User: The target is a DinB family protein from Ignavibacteriota: MDEYERVALELKNLLSTITQEEFTKIRDPFTKDEDCRSIQSVMKHVVAAGYRYADQFCDFLMKPKENHNYHIYNVLNAIDEFEKVIQLTSETVVGNLQMTREEIQSTLAETRWGQLNIEMMFEHAIVHILRHRRQIEKLLQSGR

The starting minibinder is: MSLDDITPEQVRNATDDELEAIVRAFGGPEQLAAALDKYDDNDAAYEEAIVKVLGVLRRLGLVEDLRDYLRQ

Predicted starting complex, target first:
């Protein structure tokens, strides 16, 4: 969890440096990938994925899932909603922060990403943030 | 599988031994990560490719190396 919070903070810090105009700017109008069109599009994907990961953590820990109602329309809203994703994840895993290796392996389950345990799911979630931070940095370079 | 131009579909279809050989040939995970960065991860094929790469890197003890690379 500490690594997930650390990489999330780095992404939020990057977002805090960009303007609303930079956030919504269409940077590759010829791509077929809507998530590569703007930083806003990337953050819509990042938030949606973050809630999917939080739902999977609930499933690993046999906790009830909640509906997630949100909309990403500006940079401040994106930061706020992303922080909610991280806070929800932290609250979901509280009391399970010191799992034994046996307890971790016992969470092994079929997921939409394949057969994973809770440790592997965190590894994926961390890399996902890092990849999209790099994507946002690339989009900022192309906008110059 | 070409060392110069790797697609998410090729990664998904490769064996773990083939992916390990690619990581070893490149001297780490960085070139494989860079090749996959050319493709959007909203595609289910791409997400499966990343999870598979992480599985291979975990066995090689290189997950932290990938994270360090991506933080640059």

Where do they meet?

Model: Mainly along the target helix carrying His124, Val127, Leu130, Arg131 and Arg134. Binder helices 4 and 5 lay hydrophobic side chains against it, with salt bridges around the edges. All structures and binding outcomes here are computational predictions, and none has been measured. Each design is compared with the reference, the best so far.

User: What does D41V do, in the binder loop before helix 4?

Model: It is predicted to be neutral. Asp41 only grazes target Arg131. Valine rests against target Asp33, as a backbone hydrogen bond forms from binder Asn42 to that residue, but the reference stays.

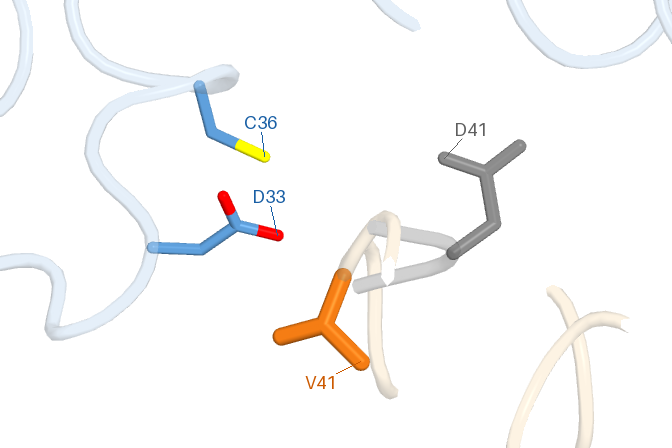
D41V near target Asp33 and Cys36, with the old binder overlaid on the new pose: old side chain gray, new orange, target residues blue. Dashes in these pictures mark polar contacts in a single prediction; the text counts only contacts that most of the models share.

User: And Y69D, in helix 5?

Model: Predicted binding is much weaker, and no reliable pose emerges. Tyr69 hydrogen-bonds to target Arg134 through the backbone, which aspartate could also do, so the contacts leave this unexplained.

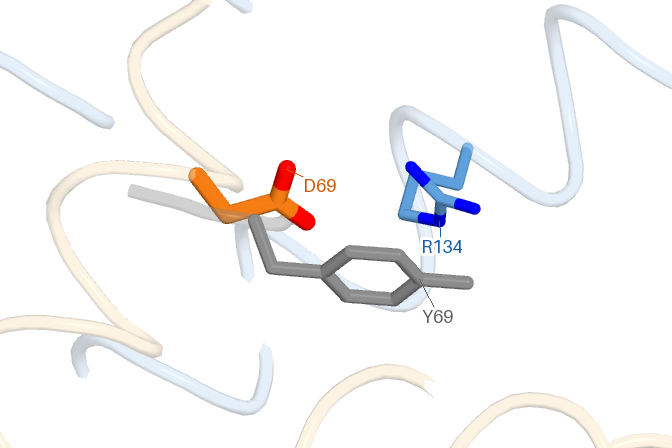
Y69D overlaid on the reference pose, beside target Arg134.

User: What about L54N, in helix 4?

Model: The design is far less likely to bind, by the model. Leu54 lies against target His124 and Val127, and with asparagine the binder has no convincing placement. A polar amide probably suits that hydrophobic contact poorly.

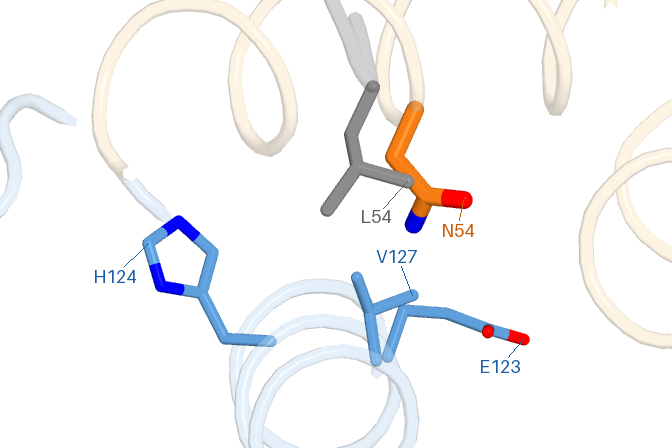
L54N with target Glu123, His124 and Val127.

User: R58V in helix 4, together with L70D in helix 5?

Model: Predicted affinity is much lower, with no dependable pose. Arg58 contacts target Met120 and pairs with Glu123, while Leu70 covers target Leu130 and Arg134. The design gives up both a positive charge and a hydrophobic side chain, and either could matter.

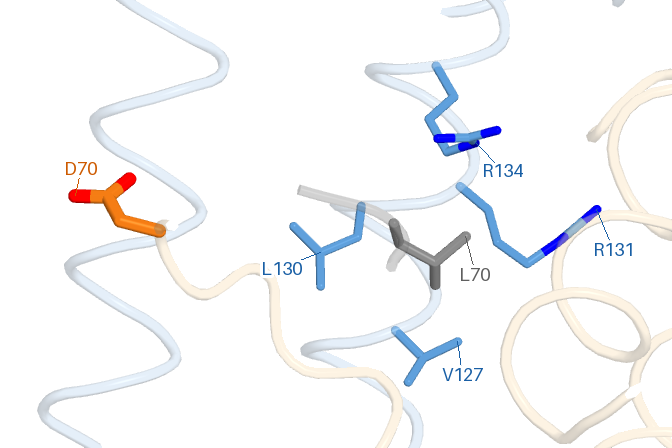
L70D overlaid on the reference pose, with target Val127, Leu130, Arg131 and Arg134.

User: How does V51N fare, in helix 4?

Model: Predicted binding is essentially unchanged, so valine stays. Val51 packs against target Trp113 and His124, whereas asparagine only brushes them and Leu116. Binder Glu47 settles against target His124, perhaps compensating.

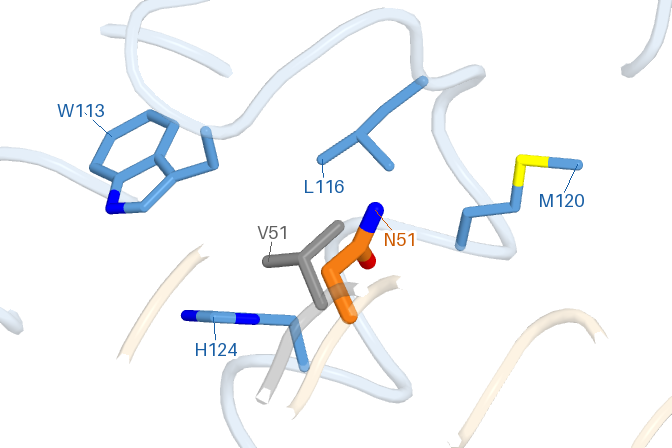
V51N among target Trp113, Leu116, Met120 and His124.

User: And L70D alone?

Model: It is predicted to be strongly deleterious, again leaving the pose uncertain. This substitution is thus damaging even without R58V, probably because a carboxylate is costly to bury against target Leu130.

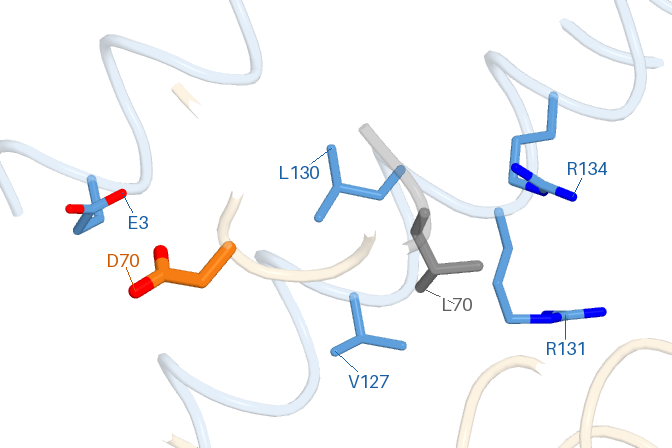
L70D overlaid on the reference pose, with target Glu3, Val127, Leu130, Arg131 and Arg134.

User: What of L70A with R71H, both in helix 5?

Model: Predicted binding is far weaker, and the model finds no credible arrangement. Alanine offers less surface than Leu70, and mostly uncharged histidine is unlikely to replace Arg71's salt bridges to target Glu3 and Glu10. Their effects cannot be separated.

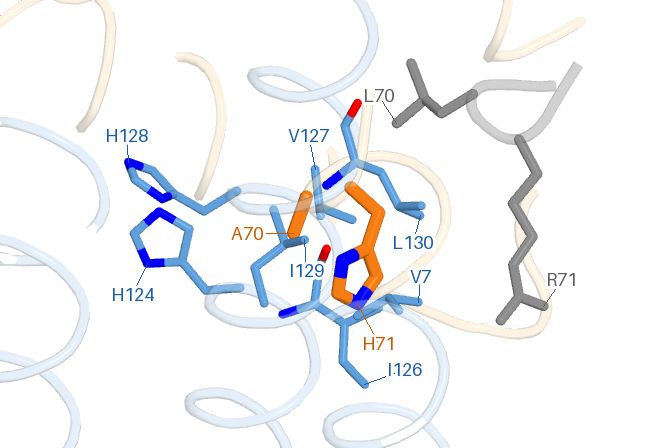
L70A and R71H overlaid on the reference pose, with target residues including Val7, Val127 and Leu130.

User: I50L in helix 4, plus L66I in helix 5?

Model: The design is about as likely to bind, by the model, and neither is kept. Position 50 moves from target Arg131 to His124 and Val127, while binder Leu54 loses Val127, so contacts seem merely redistributed. Either residue at 66 only skims target Val127.

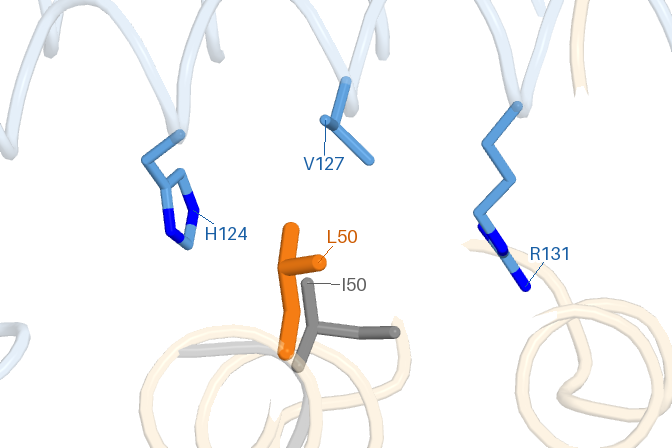
I50L with target His124, Val127 and Arg131.

User: Y46D in helix 4, with L70K?

Model: Predicted affinity falls sharply, and no pose is trustworthy. Tyr46 both packs against and hydrogen-bonds to target Arg131, and aspartate lacks its ring. Lysine puts a charge where Leu70 meets target Leu130. Either could be responsible.

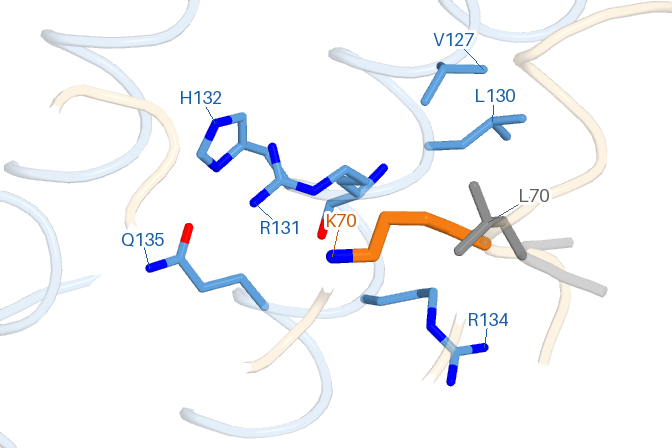
L70K overlaid on the reference pose, with target residues including Leu130, Arg131 and Arg134.

User: D43N in helix 4, with Y69Q in helix 5?

Model: Predicted binding is stronger, and this becomes the reference. Asp43 has no stable target contact, whereas Asn43 hydrogen-bonds to target Asp33 and Arg131. Gln69 keeps the backbone bond to target Arg134. A neutral amide plausibly sits better beside acidic Asp33, though neither substitution is isolated.

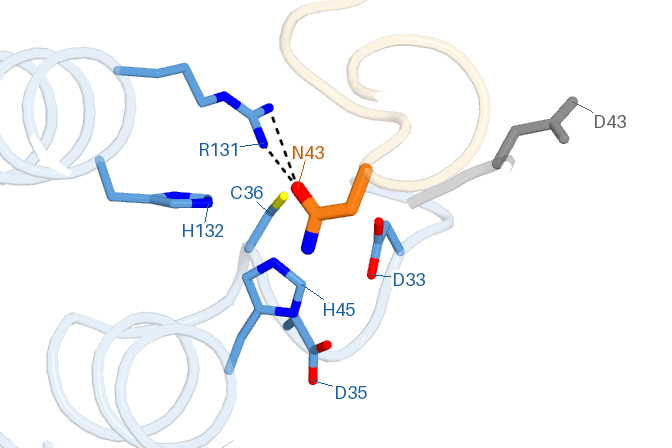
D43N, with the old binder overlaid on the new pose, near target Asp33, His45 and Arg131.

User: What does D40E do, in the loop before helix 4?

Model: It is predicted to be beneficial and is carried forward. Glu40 retains the backbone hydrogen bond to target Arg131 but loses the salt bridge to Lys138. Elsewhere, binder Glu47 gains a hydrogen bond to target His45, and binder Arg58 a salt bridge to target Glu119, so the benefit may be indirect.

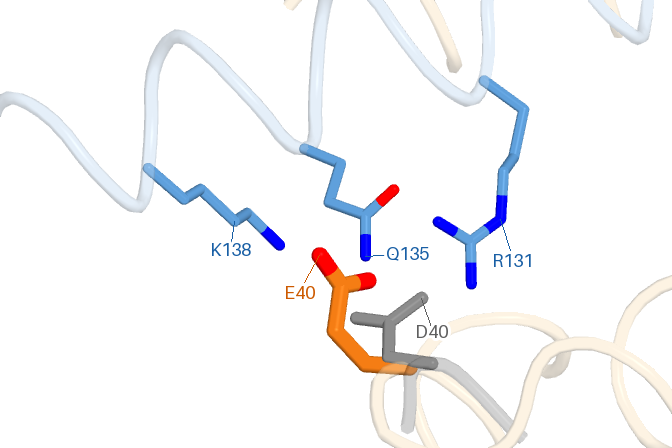
D40E with target Arg131, Gln135 and Lys138.

User: I50M combined with R71E?

Model: The design is much less likely to bind, by the model. Met50 contacts target Val127, as isoleucine does in this reference. Glu71 gains a salt bridge to target Arg6, but faces Glu3 and Glu10, arginine's former partners, with like charge. Repulsion is a plausible contributor.

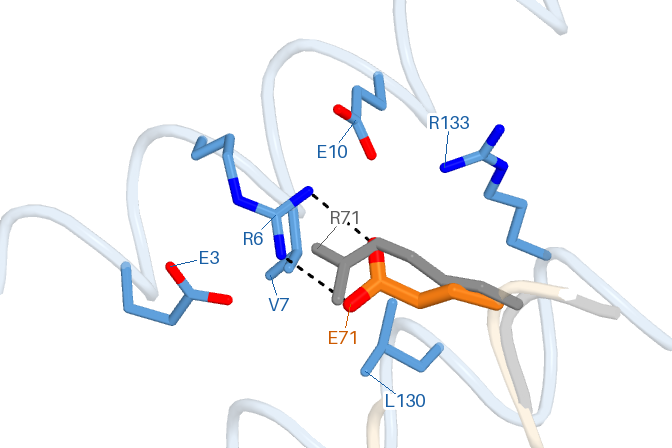
R71E with target residues including Glu3, Arg6 and Glu10.

User: L66I together with L70M?

Model: Predicted affinity is lower. Position 66 still touches target Val127, while Met70 keeps Leu130 but exchanges Val127 for Arg131. Binder Arg12 also reaches target Gln115. Methionine may fit less snugly than leucine, although the pair shares this outcome.

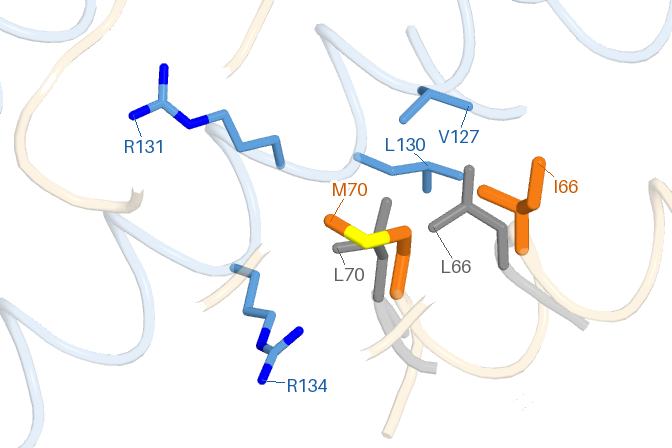
L66I and L70M with target Val127, Leu130, Arg131 and Arg134.

User: And I50M by itself?

Model: Predicted binding is weaker, even though methionine adds target His124 to the Val127 contact. The contacts don't account for that, though its flexibility may carry a cost. The larger drop alongside R71E suggests that the charge reversal does additional harm.

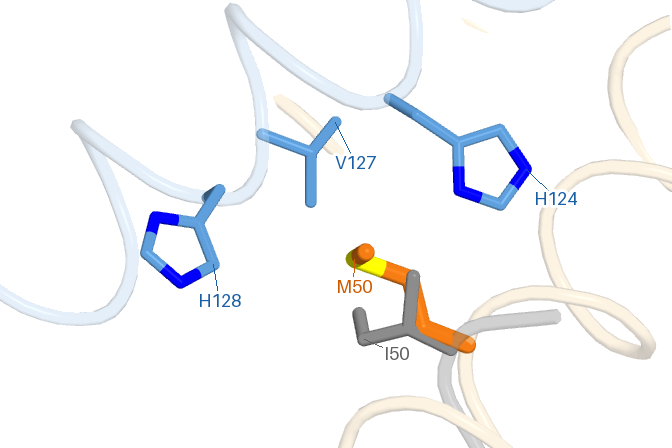
I50M with target His124, Val127 and His128.

User: What about N43L, in helix 4?

Model: It is predicted to be highly deleterious. Leucine rests on target His45 and makes a backbone hydrogen bond to Asp33, but loses asparagine's bond to Arg131. This polar corner appears to want a hydrogen-bonding side chain.

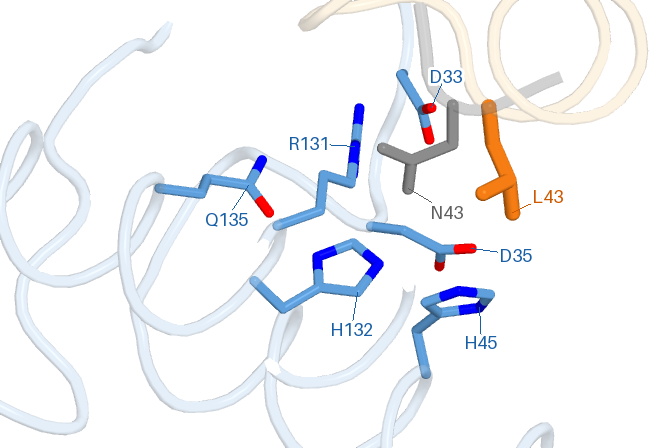
N43L with target residues including Asp33, His45 and Arg131.

User: How about R67Y, in helix 5?

Model: Predicted affinity is higher, making this the reference. Arg67 packs only against target Leu130, while tyrosine spans Glu3, Ile126, Val127 and Leu130. Its broad ring probably covers this largely hydrophobic patch better, outweighing binder Arg58's lost packing against target Glu123.

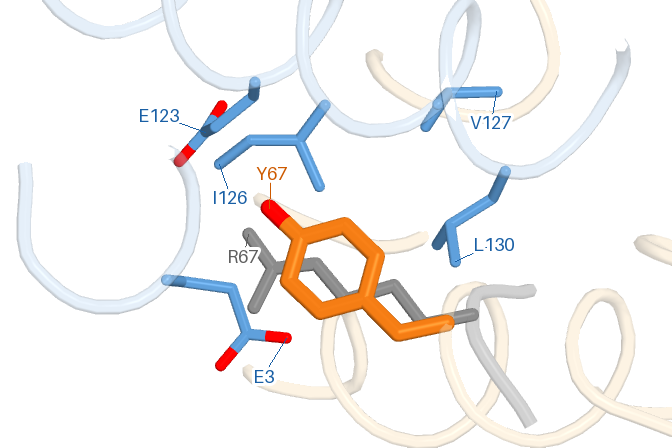
R67Y with target Glu3, Glu123, Ile126, Val127 and Leu130.

User: Y67I, with Q72N at the binder's C-terminus?

Model: Predicted binding is much weaker. Isoleucine keeps target Glu3, Ile126 and Leu130 but misses Val127, and Asn72, like glutamine, makes only glancing contact. Despite new contacts from binder Val63, Leu70 and Arg71, binder Glu47 loses its hydrogen bonds to target His45, His124 and His128. Losing the ring may shift the binder, though Q72N could contribute.

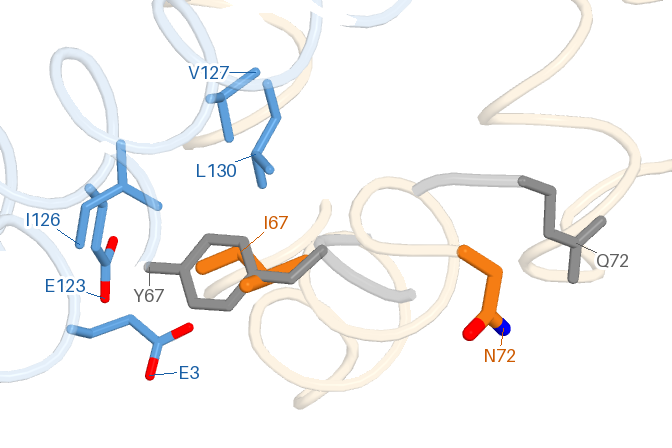
Y67I and Q72N with target Glu3, Glu123, Ile126, Val127 and Leu130.

User: Which design comes out best overall?

Model: The one carrying D40E, D43N, R67Y and Y69Q. Its predicted binding is far stronger than the starting design's, and its interface is modelled with confidence: MSLDDITPEQVRNATDDELEAIVRAFGGPEQLAAALDKYEDNNAAYEEAIVKVLGVLRRLGLVEDLYDQLRQ

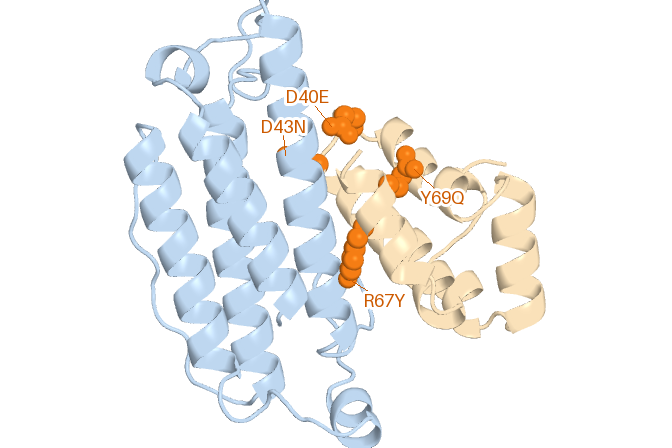
The final complex, with the target pale blue, the binder pale orange and the substituted side chains as orange spheres.

User: So what does this target want from a binder?

Model: The predictions favor hydrophobic cover from target His124 to Leu130, supplied by binder Leu54, Leu70, isoleucine or perhaps leucine at 50, and an aromatic Tyr67.

Around that core, they favor polar partners. Binder Glu40, Asn43 and Tyr46 gather at target Arg131, and binder Glu47 hydrogen-bonds to target Trp113 and nearby histidines. Binder Arg58 pairs with target Glu119 and Glu123, binder Arg71 with target Glu3 and Glu10, and binder Asp37 with target Arg134. Binder positions 41 and 51 appear more forgiving.

They argue against asparagine at 54, aspartate at 69 or 70, methionine at 50 and leucine at 43. Less certainly, since the evidence comes from paired substitutions, they also disfavor other replacements for Leu70, an acid at 71 and losing the ring at 67.